Substitutions in an antibody Fv modelled against a DUF4351 domain-containing protein

The target, from an unclassified Thermosynechococcus and possibly one domain of a longer protein, had the sequence: MYKFTELSREEVLRMLGFTTEELKRTRFYQEVYAEAREEVLQQGLQQGLQQGETLVVLRQLRRRFGELPAGLEERIRQLPAHQIEALAEALLDFTDLEEVFAWLEHST

The starting Fv had the sequence: VH: QVQLQESGPGLVKPSETLSLTCSVSGASVSKNSWIWIRQPAGKGLEWIGRFYRLGFTYYNPSLRSRVTMSVDTSKNQFSLKLTSVTAADTAVYYCARIEFSRRSGHILDYWGQGTLVTVSS VL: DIQMTQSPATLSASVGDRVSITCRASQSVDDRLAWYQQKPGKAPKLLIYKASNLYSGVPSRFSGSGSGSEFTLTISSLQPDDFAIYYCQQSDSNAFTFGQGTKVEIK

The site comprised target loop residues E67, P69–G71 and F94–D96, with neighbouring helical residues including L72, R75, D93 and L97–E105. It combined acidic side chains with a nonpolar patch. Residues were numbered sequentially along each chain. Every structure, and every gain, loss or lack of change described here, was estimated by computation rather than measured. Each variant was compared with the parent, meaning the best design up to that point.

Variant 1. Two heavy-chain substitutions were made, K to R at position 31 (CDR-H1) and L to G at position 54 (CDR-H2). K31 had grazed target E105, and L54 had rested against target L104 and E105. The pair was expected to enhance affinity and was carried forward. R31 formed a salt bridge with E105, G54 made no lasting contact, and heavy-chain T57 gained a backbone-to-backbone hydrogen bond with target A70. Arginine's reach or glycine's backbone freedom may have helped, but their effects were not separated.

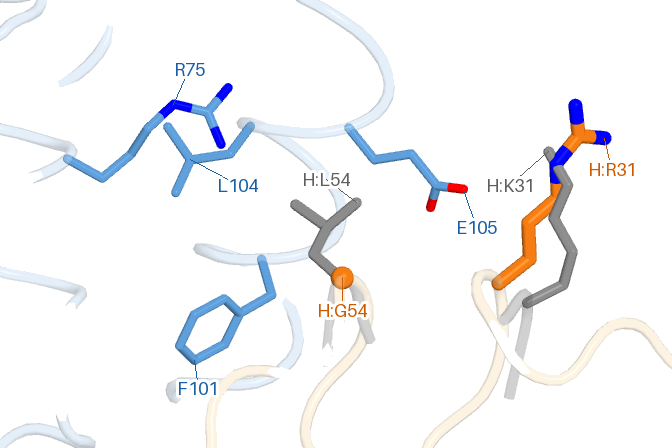
Heavy-chain L to G at position 54 and K to R at position 31, with old side chains gray, new ones orange and target R75, F101, L104 and E105 blue. Dashes in these pictures mark polar contacts in a single prediction; a bond that most other predictions lack is treated as absent in the text.

Variant 2. In heavy-chain CDR-H2, R was changed to L at position 53 and Y to K at position 58. R53 had touched target A102 and formed a salt bridge with E105, while Y58 had lain against target E67 and hydrogen-bonded to it. This variant was expected to be a far weaker binder. It could not be placed reliably on the target. Leucine cannot pair with a carboxylate and lysine lacks a flat ring, so either loss could have been responsible.

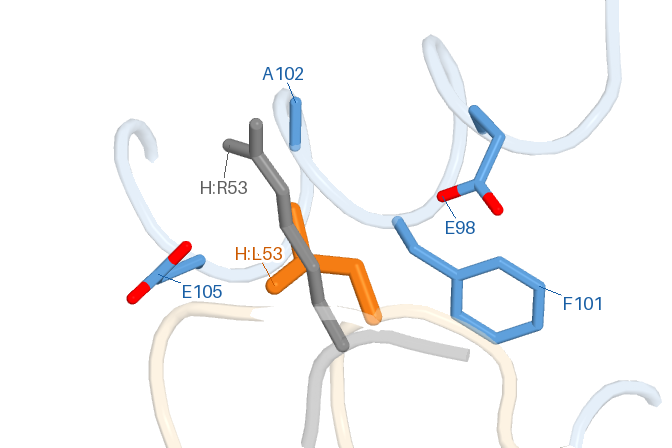
Heavy-chain R to L at position 53, overlaid on the parent's pose, with target E98, F101, A102 and E105.

Variant 3. Y to W at heavy-chain position 58 accompanied R to F at light-chain position 32 (CDR-L1). Y58 had engaged target E67, whereas R32 had no regular partner. The modelled interaction became much weaker, and no dependable pose emerged. The larger indole may have crowded the E67 loop, although the light-chain substitution could also have contributed.

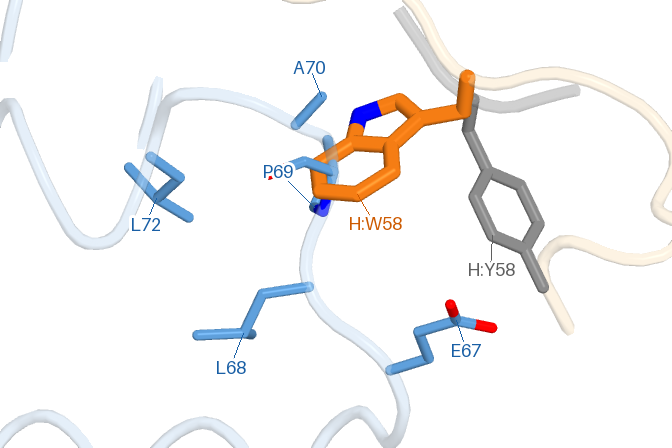
Heavy-chain Y to W at position 58, overlaid on the parent's pose, with target E67, L68, P69, A70 and L72.

Variant 4. Heavy-chain CDR-H3 received R to E at position 103 and H to S at position 106. R103 had made no sustained contact, and H106 had leaned on target D96 and hydrogen-bonded to it. The result was expected to be a stronger binder and became the parent. S106 kept the hydrogen bond with less bulk, while E103 stayed clear of the target. These contacts did not explain the gain.

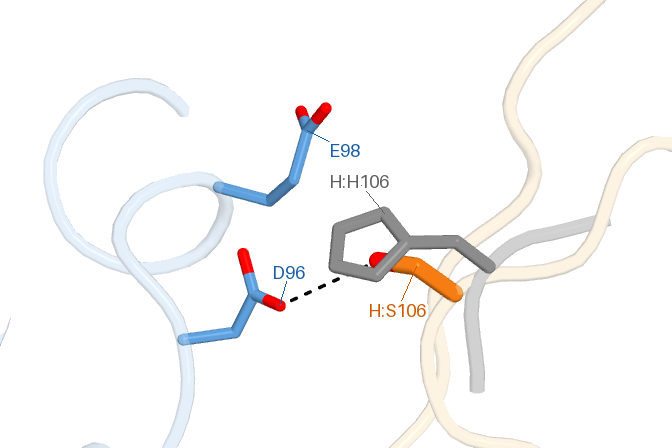
Heavy-chain H to S at position 106, with target D96 and E98.

Variant 5. S was changed to G at light-chain position 91 (CDR-L3), where serine had brushed target D96. Predicted affinity was essentially unchanged, and the parent was retained. G91 had no stable contact, and heavy-chain S106 lost its hydrogen bond to D96. Light-chain R32 gained one to target T95, as did light-chain N94 to the backbone of target F65. The serine at position 91 therefore seemed dispensable.

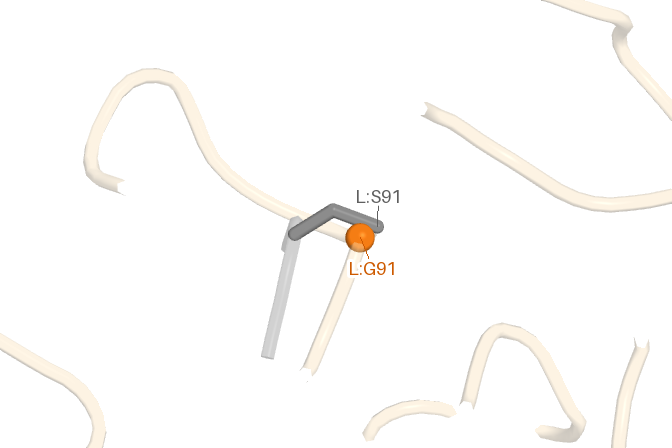
Light-chain S to G at position 91, with no target residue near enough to draw.

Variant 6. The substitution was N to Q at light-chain position 94 (CDR-L3). N94 had hydrogen-bonded to the backbone of target E67. The modelled interaction got stronger, and Q94 was carried forward. It made the same bond, while that between heavy-chain S106 and target D96 disappeared. Glutamine's extra methylene may have let the amide reach the backbone with less strain.

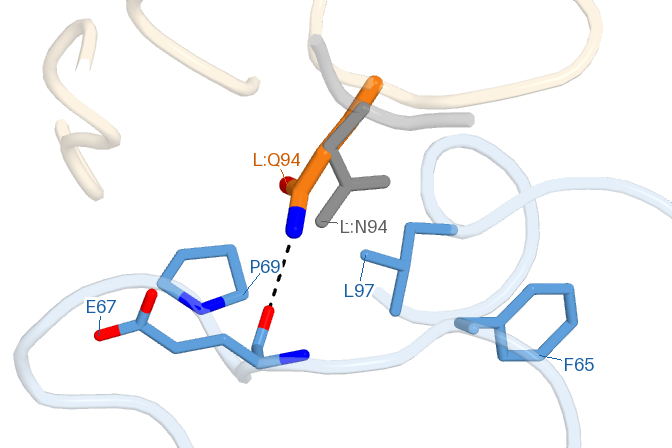
Light-chain N to Q at position 94, with target F65, E67, P69 and L97.

Variant 7. Heavy-chain CDR-H3 was altered by S to T at position 104, a residue without steady target contact. No appreciable change in affinity was expected, so the parent stood. T104 was equally uninvolved, and its added methyl group presumably had nothing to meet.

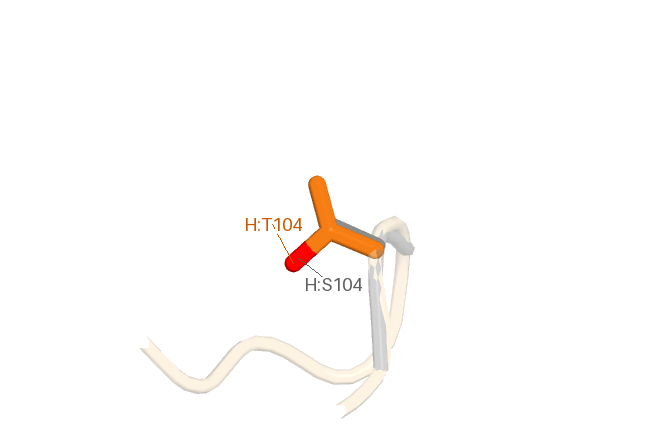
Heavy-chain S to T at position 104, with no target residue within drawing range.

Variant 8. Two heavy-chain serines were replaced, S to I at position 33 (CDR-H1) and S to M at position 106. S33 had hydrogen-bonded to target E98, and S106 had lightly touched target D96 and E98. Together the substitutions were expected to reduce affinity sharply. The binding pose was left uncertain. Both put larger nonpolar groups where hydroxyls had faced carboxylates, which plausibly crowded the acids without offering a hydrogen bond.

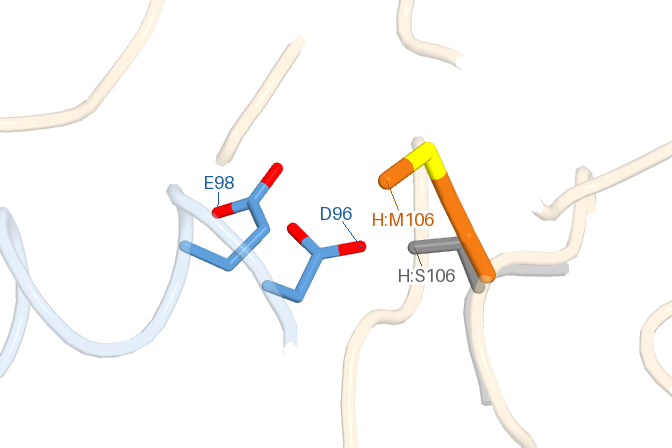
Heavy-chain S to M at position 106, overlaid on the parent's pose, with target D96 and E98.

Variant 9. F was changed to N at heavy-chain position 100 (CDR-H3), where the ring had lain across target D96, E98 and E99. This was expected to give a weaker binder. N100 hydrogen-bonded to D96 and still touched E98, but no longer reached E99. Heavy-chain S106 regained its bond to D96 and light-chain Q94 met target L97, while heavy-chain Y58 lost its bond to target E67. The new polar contacts apparently could not replace the ring's broad surface.

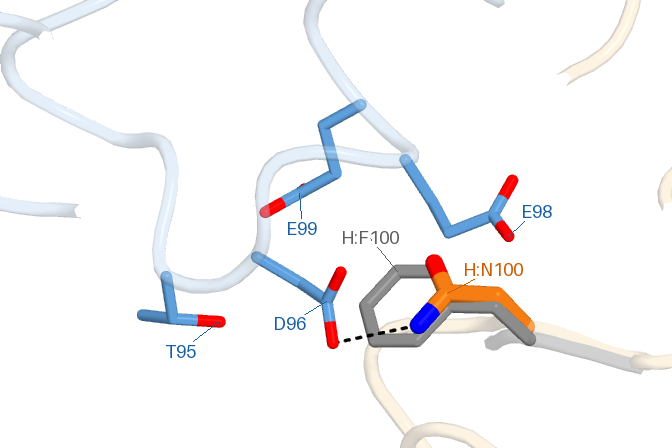
Heavy-chain F to N at position 100, with target T95, D96, E98 and E99.

Variant 10. The heavy chain received F to L at position 56 (CDR-H2) and S to T at position 106. F56 had nestled among target G71, L72, R75 and F101, and S106 had skimmed target D96 and E98. The modelled interaction weakened. L56 kept its neighbours except R75, T106 hydrogen-bonded to D96, and heavy-chain T57 lost its backbone bond to target A70. Leucine may have filled the patch less completely, though it was not tested alone.

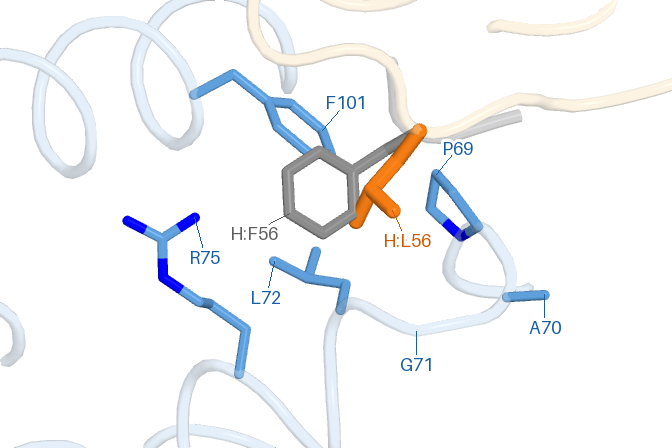
Heavy-chain F to L at position 56, with target P69, A70, G71, L72, R75 and F101.

Variant 11. Y to F at heavy-chain position 58 was combined with S to T at light-chain position 91. Y58 had hydrogen-bonded to target E67 and touched E67 and P69; S91 had only grazed target D96. The variant was expected to bind about as well as the parent and was not kept. F58 still lay against E67 but lost the hydrogen bond and P69. T91 remained marginal, and light-chain Q94 reached target L97. This suggested that the ring at position 58 mattered more than its hydroxyl.

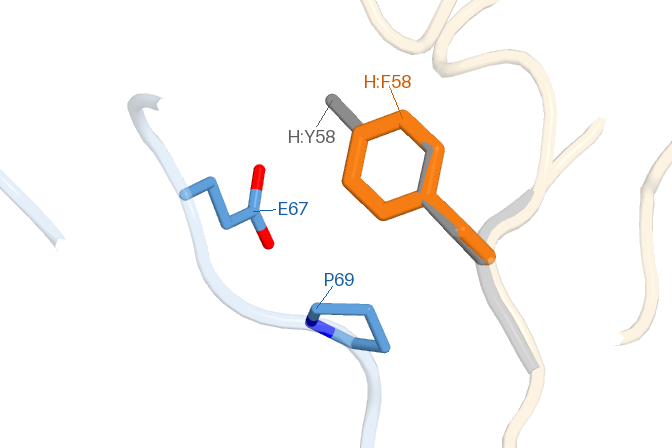
Heavy-chain Y to F at position 58, with target E67 and P69.

Variant 12. The substitutions were F to Y at heavy-chain position 100 and R to E at light-chain position 32. F100 had covered target D96, E98 and E99, and R32 had brushed target T95. The modelled interaction held level, leaving the parent in place. Y100 preserved the ring's contacts and added hydrogen bonds to T95 and E99, while E32 had no lasting partner. The new bonds may merely have replaced bonds to water, or been offset by the added negative charge.

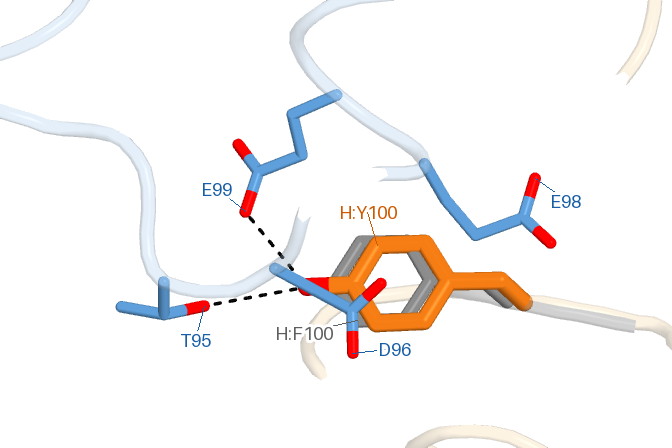
Heavy-chain F to Y at position 100, with target T95, D96, E98 and E99.

Variant 13. In the heavy chain, R was changed to H at position 53 and I to N at position 98 (CDR-H3). R53 had lain along target F101 and A102 and paired with E105; I98 had just reached target E98. A large reduction in affinity was expected. H53 kept the nonpolar contacts and hydrogen-bonded to E98 and E105, but the salt bridge was gone, and N98 made no steady contact. Heavy-chain R50 switched its salt bridge from target E98 to D96, and heavy-chain T57 and Y58 lost their hydrogen bonds. Light-chain Q94 gained contacts with target F65 and L97. Either the shorter, mostly neutral histidine or a disturbed CDR-H3 base could have shifted the interface.

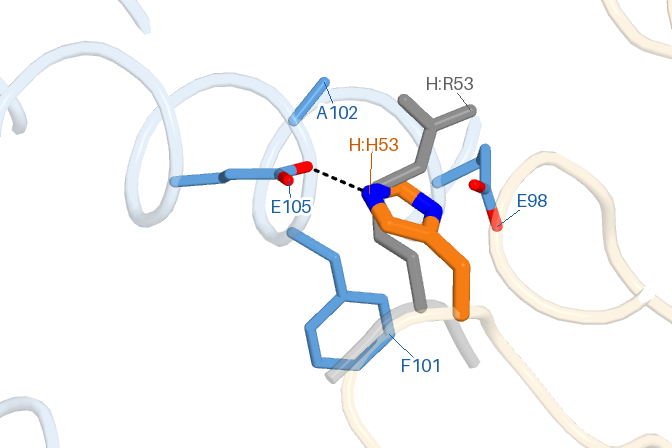
Heavy-chain R to H at position 53, with target E98, F101, A102 and E105.

Variant 14. S to H at heavy-chain position 106 and Q to N at light-chain position 94 restored the starting residues. S106 had sat loosely beside target D96 and E98, and Q94 had bonded to the backbone of target E67. The combination was expected to be a weaker binder. H106 again touched and hydrogen-bonded to D96, and N94 kept the backbone bond. The decline agreed with the preference for glutamine in variant 6, leaving the role of position 106 unresolved.

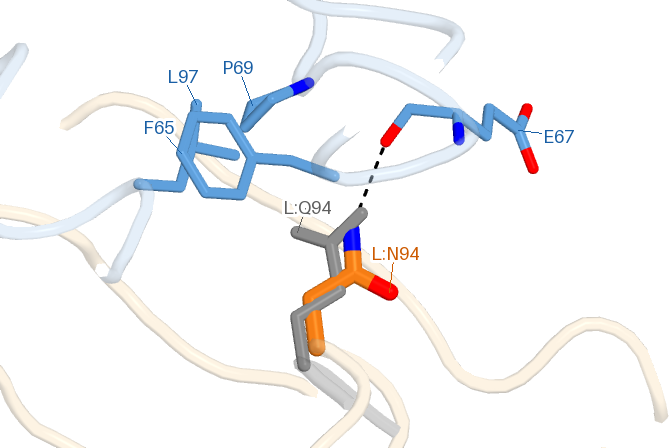
Light-chain Q to N at position 94, with target F65, E67, P69 and L97.

Variant 15. Y to L at heavy-chain position 58 was paired with S to M at light-chain position 91. Y58 had contacted target E67 and P69, and S91 had bordered target D96. The modelled interaction got weaker. L58 touched only E67, without a hydrogen bond, and M91 found no regular partner. Heavy-chain S106 bonded to D96, and light-chain Q94 added contacts with target F65 and L97. Comparison with variant 11 pointed to the missing ring, although a cost from methionine could not be excluded.

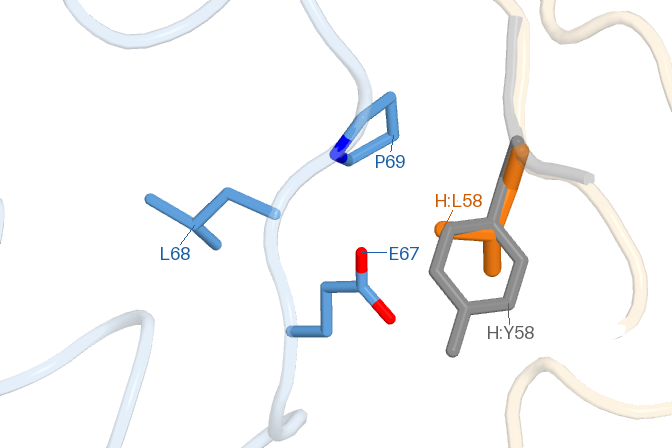
Heavy-chain Y to L at position 58, with target E67, L68 and P69.

Variant 16. S was changed to R at heavy-chain position 30 (CDR-H1), which had no persistent target contact. The expected effect on affinity was negligible, and the substitution was dropped. R30 also went unpartnered, though heavy-chain S106 bonded to target D96. Positive charge seemed to bring little without an acid to pair with.

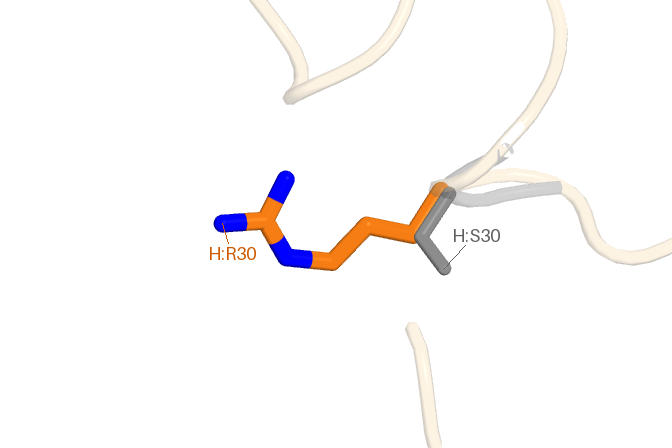
Heavy-chain S to R at position 30, with no target residue close enough to show.

Variant 17. E to Y at heavy-chain position 99 (CDR-H3) replaced a residue that had not engaged the target. Predicted binding stayed much the same, as did the parent. Y99 made no consistent contact either, so this side chain probably faced away from the site. The bond from heavy-chain S106 to target D96 reappeared.

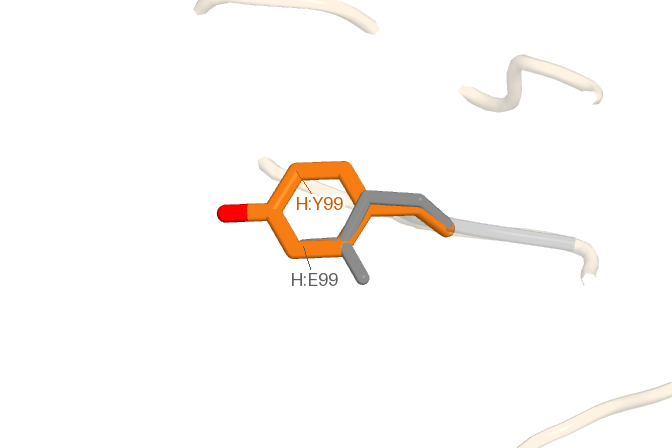
Heavy-chain E to Y at position 99, with no target residue near enough to include.

Variant 18. V was changed to I at light-chain position 29 (CDR-L1), where valine had no regular target contact. Affinity was expected to remain similar, and I29 was not retained. It stayed outside the interface, while heavy-chain Y58 lost its hydrogen bond to target E67, again suggesting that this bond contributed little.

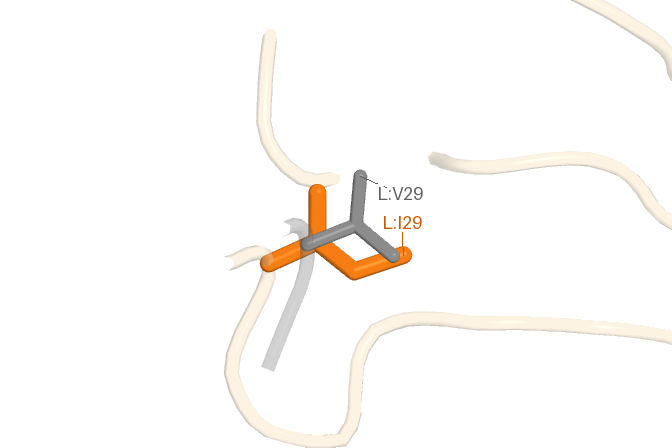
Light-chain V to I at position 29, with no target residue in drawing range.

The best design overall was variant 6, which had a confidently modelled interface and was expected to be a far stronger binder than the starting Fv. It carried heavy-chain R31, G54, E103 and S106 and light-chain Q94, although the R31 salt bridge was no longer a steady contact.

Its sequence was: VH: QVQLQESGPGLVKPSETLSLTCSVSGASVSRNSWIWIRQPAGKGLEWIGRFYRGGFTYYNPSLRSRVTMSVDTSKNQFSLKLTSVTAADTAVYYCARIEFSRESGSILDYWGQGTLVTVSS VL: DIQMTQSPATLSASVGDRVSITCRASQSVDDRLAWYQQKPGKAPKLLIYKASNLYSGVPSRFSGSGSGSEFTLTISSLQPDDFAIYYCQQSDSQAFTFGQGTKVEIK

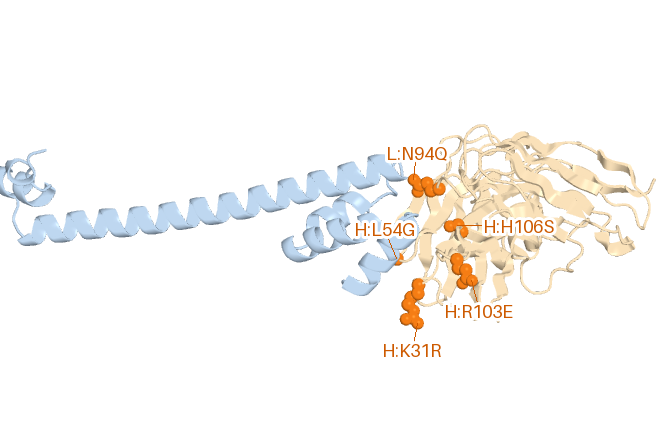
The final complex, with the target pale blue, the binder pale orange and side chains differing from the start as orange spheres.

The predictions favored aromatic rings at heavy-chain position 56, against target G71, L72, R75 and F101, at position 58 beside target E67, and at position 100 across target D96, E98 and E99. F or Y served at the latter two. They also favored heavy-chain R53 opposite target E105, small polar heavy-chain S33 at target E98, and light-chain Q94 at the E67 backbone. Only the preferences at positions 94 and 100 rested on single substitutions. Heavy-chain Y52 on the nonpolar patch, and R50, R64 and R102 paired with target E98, E67 and E99 respectively, completed the interface but were never varied.

The predictions argued against trading these rings for nonaromatic residues, enlarging heavy-chain position 58 to W, replacing R53, or putting bulky nonpolar groups beside target D96 and E98. Extra hydrogen bonds alone did not reliably strengthen the modelled interaction, and single substitutions outside the contact surface left it about the same.